User: The target is ribosome-binding factor A from Clostridium acetobutylicum.

Target sequence: MAKYRAGRINEEVKKAISSIIQNDIRDPRLTSMISVIKVDVTKDLRYAKAYVSILGDEAKKKETMDILKKSESFIRKELGYAVKLRYTPEVIIELDTSIEKGMHIDAILEKIKGSDKNDNR

Starting binder: MERKEYEEELERLYELIQEVIRLAKEVGYDPEFIERLSFLLYTPFNQIAKLFIRGDTEKFRRYYRQLQEEVRAFLRILEERASQ

Co-folded model of the target and the binder:
């Protein structure tokens, strides 16, 4: 019973946070696409951890994450209007980097290894 | 904006994503990695498709190019591994 309810809360909060990031944060530096991959809301509703991916190079990801971290309070406020929970959880934005870093490291290694072979691509 | 042209662009991007997933399986990434890679690529793809449906052409073009660049970067890495 609790698992079904928690799963629905996670999906409701995920949809709300996605919309808030896409539509409600007005910072002209937010030019990269941001996708909310997963949201975990704690059972006591104190925290909502949102795992995001950001398209772009490392500098753009860092700039975008800095803006998102500074916007956590704004996102929480908007979440409270969008989803009617007894308590509005504190929002924690985390960057999901595992896939991209692994493959980007491989690309760097191939560039160094085959600069006279692969450099023209 | 020509609706047909954007639909063709979305179809091509979908096919590129499918090719990335196929090659990742071929080079031996395990199923959990494939699932995470799929979420990484299909989540933004679905959001871009919704932007097209809503008529948000500026965000559609910007995000389409960003995702296309990322998909092609993954494809290049995987093609190199598959050839070795």
């Amino acid at each position: 019973m609790a698992k079904y309810r928690a799963g629905r809360i996670n999906e409701e909060v995920k949809k709300a946070i996605s919309s808030i990031i896409q539509n409600d944060i007005r910072d002209p530096r937010l030019t990269s696409m941001i996708s909310v991959i997963k949201v975990d809301v704690t059972k006591d509703l104190r925290y909502a951890k949102a795992y995001v991916s950001i398209l772009g190079d490392e500098a753009k990801k860092k700039e975008t994450m800095d803006i998102l971290k500074k916007s956590e309070s704004f996102i929480r406020k908007e979440l409270g209007y969008a989803v009617k929970l007894r308590y509005t959880p504190e929002v924690i934005i985390e960057l999901d980097t595992s896939i991209e870093k692994g493959m980007h490291i491989d690309a760097i290694l191939e560039k160094i290894k085959g600069s006279d072979k692969n450099d023209n691509r | 904006m020509e609706r047909k042209e954007y639909e063709e662009e979305l179809e091509r991007l979908y096919e590129l994503i499918q090719e990335v997933i196929r090659l990742a399986k071929e080079v031996g990434y395990d199923p959990e990695f494939i699932e995470r890679l799929s979420f990484l690529l299909y989540t933004p793809f679905n959001q871009i498709a919704k932007l097209f449906i809503r008529g948000d052409t500026e965000k559609f073009r910007r995000y389409y190019r960003q995702l296309q660049e990322e998909v092609r970067a993954f494809l290049r890495i995987l093609e190199e591994r598959a050839s070795q």

Expert: Every structure and outcome here is a model's prediction, with nothing measured by experiment.

User: The first step makes Y63L and E80L in the binder. Tyr63 rests on the target's Met33, while Glu80 has no stable contact. Which direction does predicted binding move?

Expert: Sharply downward, so the starting binder remains the working design. The model finds no reliable placement for the variant, leaving no contacts to explain the drop.

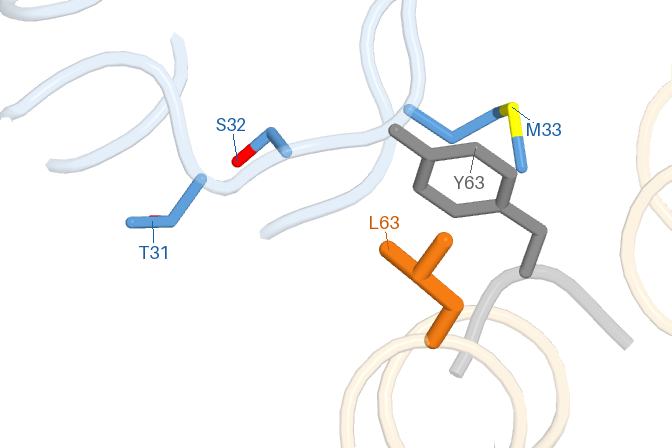
Y63L near target Thr31, Ser32 and Met33, with the old side chain gray, the new one orange and target residues blue. In every panel, a dashed line is a polar contact in that particular model; some don't hold up in repeat predictions, and the text doesn't count them.

User: Next come L37M and Y63S. Binder Leu37 touches target Ile99, and Tyr63 touches Met33. Is modelled binding worse or better?

Expert: Worse, so both are dropped. Binder Met37 meets target Met103 instead. Ser63 only grazes Met33, which also loses binder Ile48, so serine may be too small to cover that hydrophobic side chain.

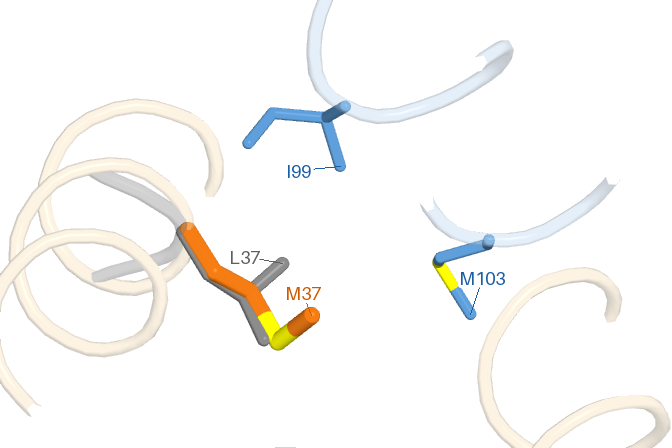
L37M with target Ile99 and Met103, the old binder laid onto the new pose.

User: Binder Pro44 touches target Met33. Gln66 hydrogen-bonds to the backbone of target Thr31 and Met33 and touches Ser32 and Leu55. Predicted verdict on P44Q with Q66E?

Expert: Beneficial, and both enter the working design. Gln44 keeps Met33, while Glu66 keeps only Leu55. Elsewhere, binder Gln47 gains a hydrogen bond to target Ile34's backbone, and binder Phe33 and Phe39 reach target Gly102 and Ile37. Removing a proline from helix 2 may let it settle better.

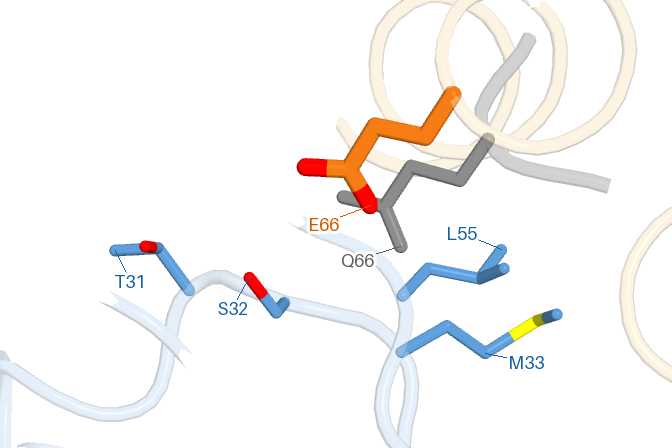
Q66E with target Thr31, Ser32, Met33 and Leu55.

User: Binder Glu66 lies against target Leu55, and Ile77 against His104. Are E66V and I77N predicted to be deleterious?

Expert: Yes, and neither is kept. Val66 still touches Leu55, and Asn77 hydrogen-bonds to His104's backbone. That bond may not repay the loss of a hydrophobic side chain.

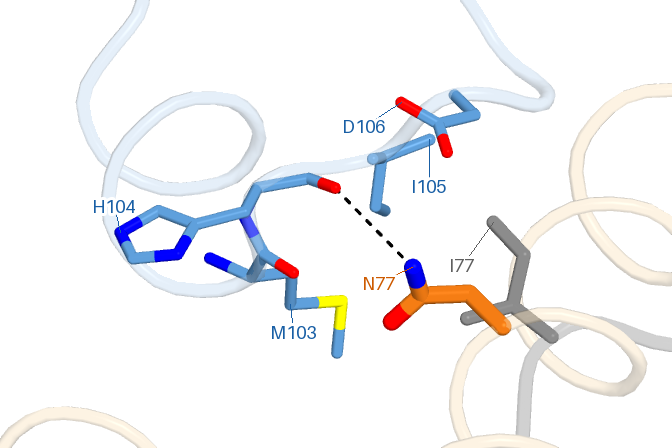
I77N with target Met103, His104, Ile105 and Asp106.

User: Neither Ile34 nor Ala73 of the binder makes a lasting target contact. Weaker or stronger in the model with I34V and A73L?

Expert: Stronger, and both are carried forward. Val34 stays off the target, but Leu73 reaches target Leu109, and binder Glu66 hydrogen-bonds to Met33's backbone. The added hydrophobic contact is a plausible cause, though the changes are not tested separately.

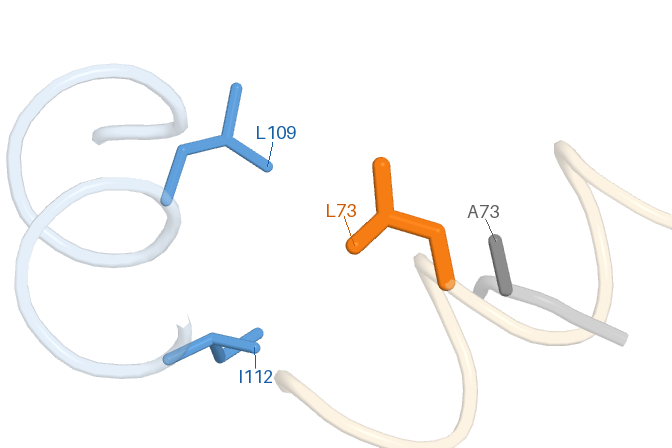
A73L with target Leu109 and Ile112.

User: Binder Tyr63 now touches target Ser32 and Met33, and Phe74 sits among Ile99, Met103 and Ile105. Which way does computed binding move with Y63L and F74R?

Expert: Downward, so the working design stands. Leu63 keeps only Met33. Arg74 keeps Met103 and forms a salt bridge with target Glu100, but loses both isoleucines. Charge seems a poor substitute for a ring in this hydrophobic patch.

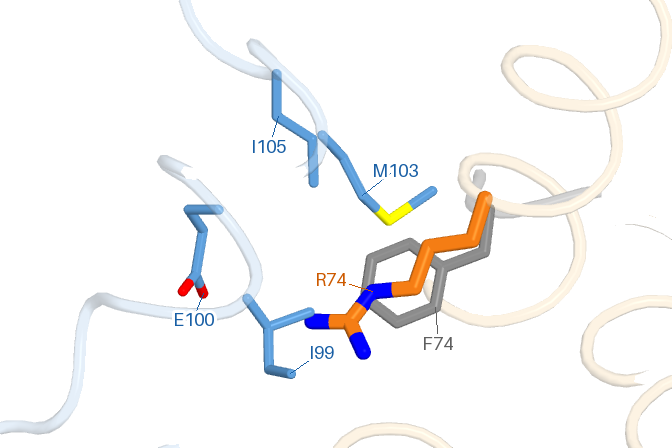
F74R with target Ile99, Glu100, Met103 and Ile105.

User: Binder Gln47 touches target Met33 and Ser35, hydrogen-bonding to Ser35 and the Ile34 backbone. Glu80 has a salt bridge to target Lys111. Is predicted binding worse or better with Q47L and E80R?

Expert: Worse, and both are discarded. Leu47 touches target Gln22 and Met33, but its side chain cannot hydrogen-bond. Arg80 loses the salt bridge and merely brushes Ile108. Either polar loss could be responsible.

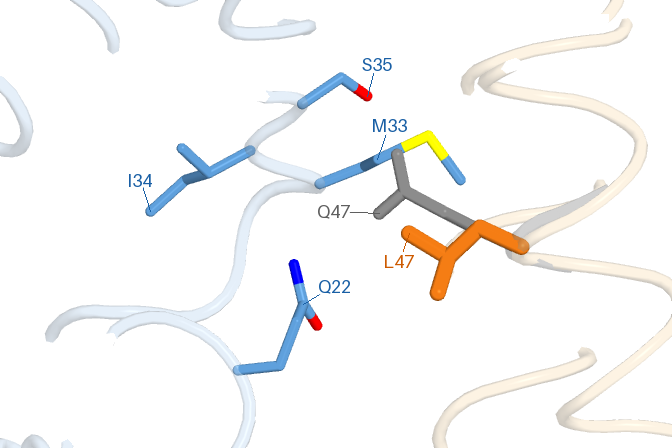
Q47L with target Gln22, Met33, Ile34 and Ser35.

User: Binder Arg36 skims target Ser98 and Ile99, and Arg81 skims His104. What is the model's verdict on R36M with R81A?

Expert: Detrimental, so neither stays. Met36 skims the same residues, and Ala81 has no stable contact. Such small differences do not explain the result.

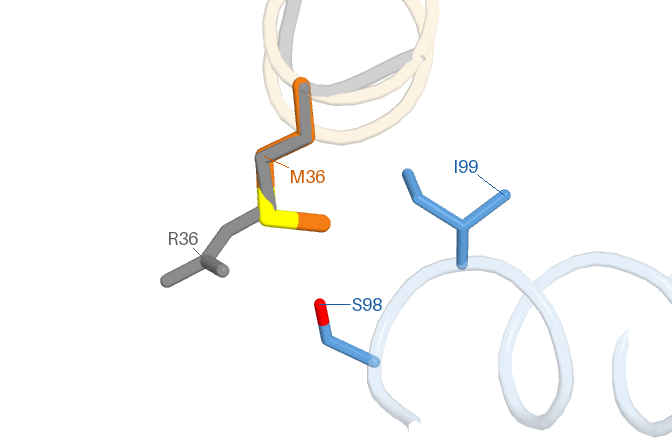
R36M with target Ser98 and Ile99, the old binder laid onto the new pose.

User: Binder Tyr63 still touches target Ser32 and Met33, and Glu80 pairs with Lys111. Are Y63D and E80V deleterious in the prediction?

Expert: Yes, severely, and both are dropped. Asp63 keeps only Met33, Val80 loses the salt bridge, and binder Arg62 and Glu66 lose hydrogen bonds to the target backbone. Leucine, serine and aspartate may all lack tyrosine's breadth for this loop, though each comes with another change.

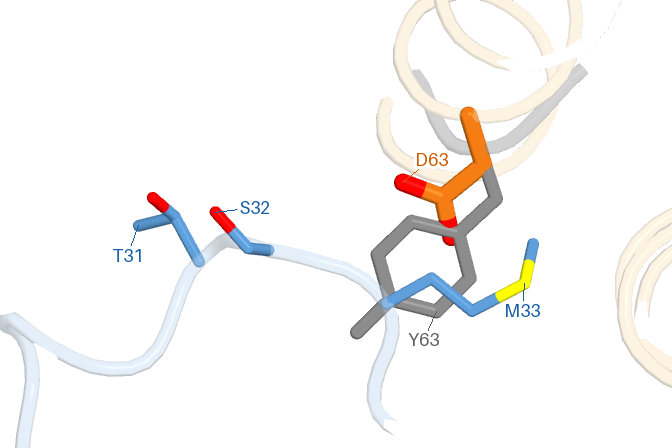
Y63D with target Thr31, Ser32 and Met33.

User: Now R36K, T43D, I48L and E70H. Binder Arg36 grazes target Ser98 and Ile99, Thr43 grazes Ser35, Ile48 touches Met33, and Glu70 touches Leu55. Is predicted binding weaker or stronger?

Expert: Stronger, and all four join the working design. Lys36 forms a salt bridge with target Asp96, hydrogen-bonds to Ser98, and lies along Ile37 and Ile99. Asp43 hydrogen-bonds to Ser35, His70 keeps Leu55, and Leu48 hardly reaches Met33. Binder Tyr29 gains a hydrogen bond to target Gly102's backbone. The new polar contacts probably help, but no single change can be credited.

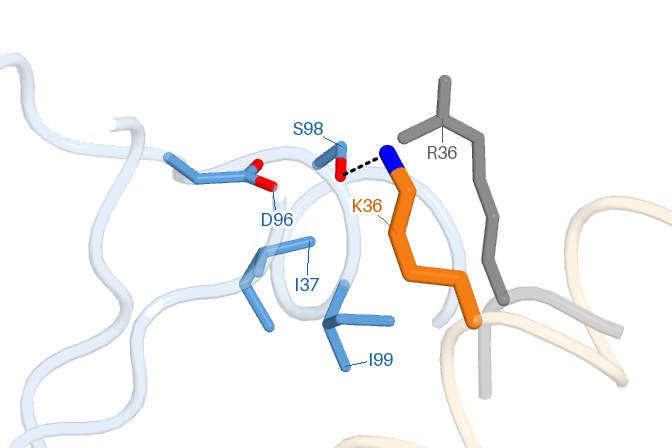
R36K with target Ile37, Asp96, Ser98 and Ile99.

User: Binder Leu40 nestles among target Ile37, Ser53 and Ile99, and Asp43 bonds to Ser35. Which direction does modelled binding move with L40A and D43T?

Expert: Steeply downward, with no dependable placement, so neither is kept. Earlier designs accommodate Thr43, which casts suspicion on Ala40, perhaps too small to fill the space between the isoleucines.

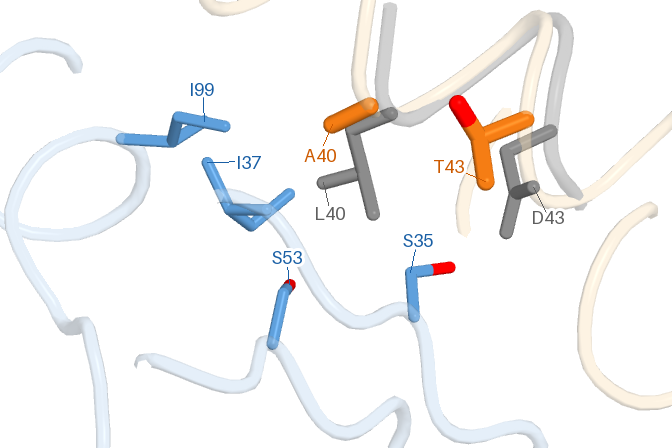
L40A and D43T with target Ser35, Ile37, Ser53 and Ile99.

User: Consider L48F, L67R, F74Y and L78Y. Binder Leu48 brushes target Met33, Leu67 touches Leu55, Phe74 meets Ile99, Met103 and Ile105, and Leu78 touches Met103. Is computed binding worse or better?

Expert: Much worse, and all are discarded. Phe48 rests on Met33, but Arg67, Tyr74 and Tyr78 have no stable target contact. Adding a charge and hydroxyls to this hydrophobic face probably unseats helix 3.

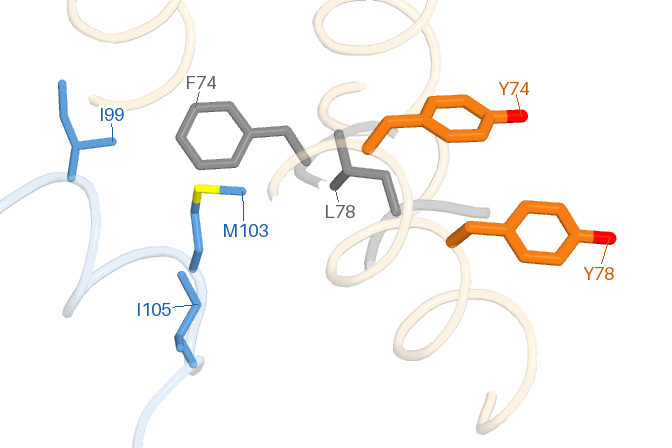
F74Y and L78Y with target Ile99, Met103 and Ile105.

User: Binder Gln47 touches target Gln22 and Met33 and bonds to Ile34's backbone and Ser35. Arg81 hydrogen-bonds to His104. Predicted verdict on Q47G with R81W?

Expert: Strongly detrimental, so the working design holds. Gly47 only skims Met33, and Trp81 finds no lasting contact. Binder Gln44 takes up a bond to Ser35, apparently too little compensation. Like leucine, glycine lacks glutamine's amide, and it may also loosen the helix.

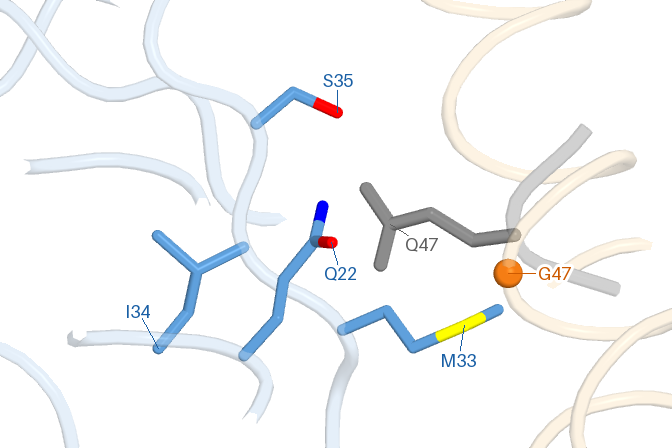
Q47G with target Gln22, Met33, Ile34 and Ser35.

User: Binder Phe33 covers target Ile99, Gly102 and Met103, and Leu40 meets Ile37, Ser53 and Ile99. Arg76 grazes Ile112, and Leu78 touches Met103. Are F33I, L40V, R76H and L78Y expected to be deleterious?

Expert: Yes, and none is kept. Ile33 trades Ile99 for Ser98, Val40 adds Ser35 and Leu55, His76 rests on Ile112, and Tyr78 keeps Met103. Binder Tyr29 and Tyr63 lose hydrogen bonds to the target backbone, so the smaller side chains may shift the fit despite the added contacts.

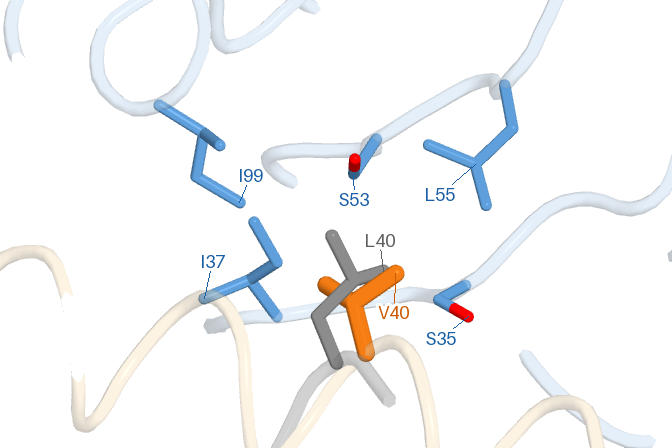
L40V with target Ser35, Ile37, Ser53, Leu55 and Ile99.

User: Binder Phe74 spans target Ile99, Met103 and Ile105, and Leu78 touches Met103. Weaker or stronger in the model with F74D and L78F?

Expert: Weaker, so both are dropped. Each new residue touches only Met103, and binder Lys36 loses its salt bridge. Aspartate, like arginine and tyrosine, loses both isoleucines, suggesting that position 74 suits a wholly nonpolar side chain.

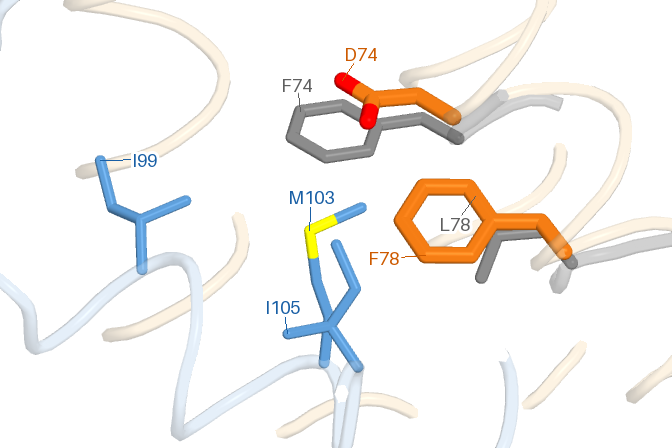
F74D and L78F with target Ile99, Met103 and Ile105.

User: Binder Phe33 lies over target Ile99, Gly102 and Met103, and Asp43 bonds to Ser35. Which way does predicted binding move with F33Y and D43S?

Expert: Downward, and neither is carried forward. Tyr33 keeps those contacts and adds a hydrogen bond to Ile99's backbone, while Ser43 still bonds to Ser35. Binder Ile77 loses target Ile105, but the contacts offer no clear explanation.

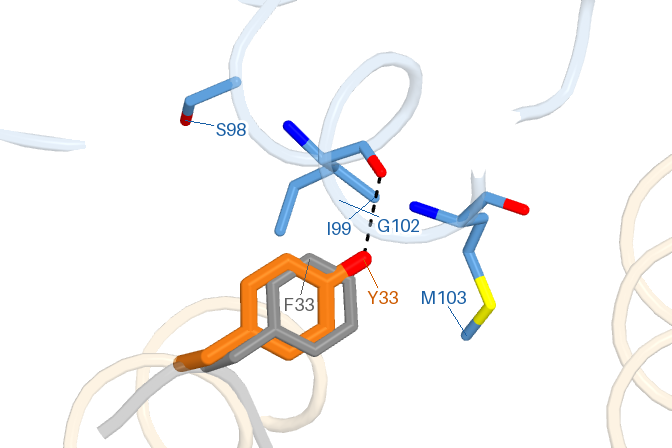
F33Y with target Ser98, Ile99, Gly102 and Met103.

User: Which design is best overall, and what does this target want?

Expert: The best carries I34V, R36K, T43D, P44Q, I48L, Q66E, E70H and A73L. It is predicted to bind far better than the start, with a confidently modelled interface.

Final binder: MERKEYEEELERLYELIQEVIRLAKEVGYDPEFVEKLSFLLYDQFNQLAKLFIRGDTEKFRRYYRELQEHVRLFLRILEERASQ

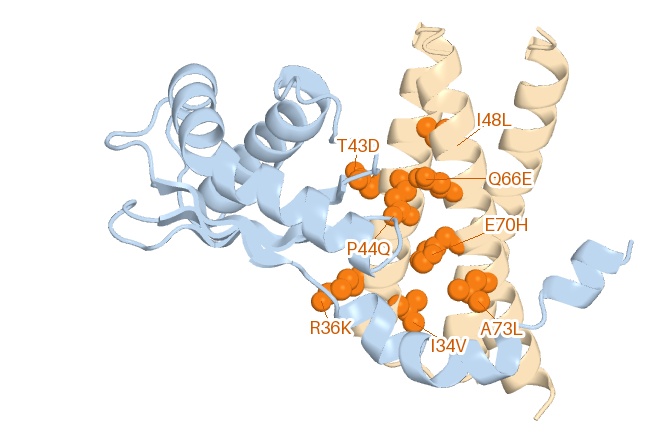
The whole final complex, with the target pale blue, the binder pale orange and side chains that differ from the start as orange spheres.

The predictions favor hydrophobic cover for target Ile99, Met103, Ile105, Ile108 and Leu109, supplied by binder Phe33, Leu73, Phe74, Ile77 and Leu78. They also favor Leu40 between target Ile37 and Ile99, the broad ring of Tyr63 against Met33, and Glu66, Leu67 and His70 around Leu55.

Polar side chains are favored where they have partners: binder Lys36 with target Asp96 and Ser98, Asp43 with Ser35, Gln47 with Ser35 and the Ile34 backbone, and Arg81 with His104.

The predictions argue against shrinking binder positions 40 or 63, removing the amide at 47, or adding polar groups at 67, 74 or 77. Since every step combines changes, these preferences remain inferences.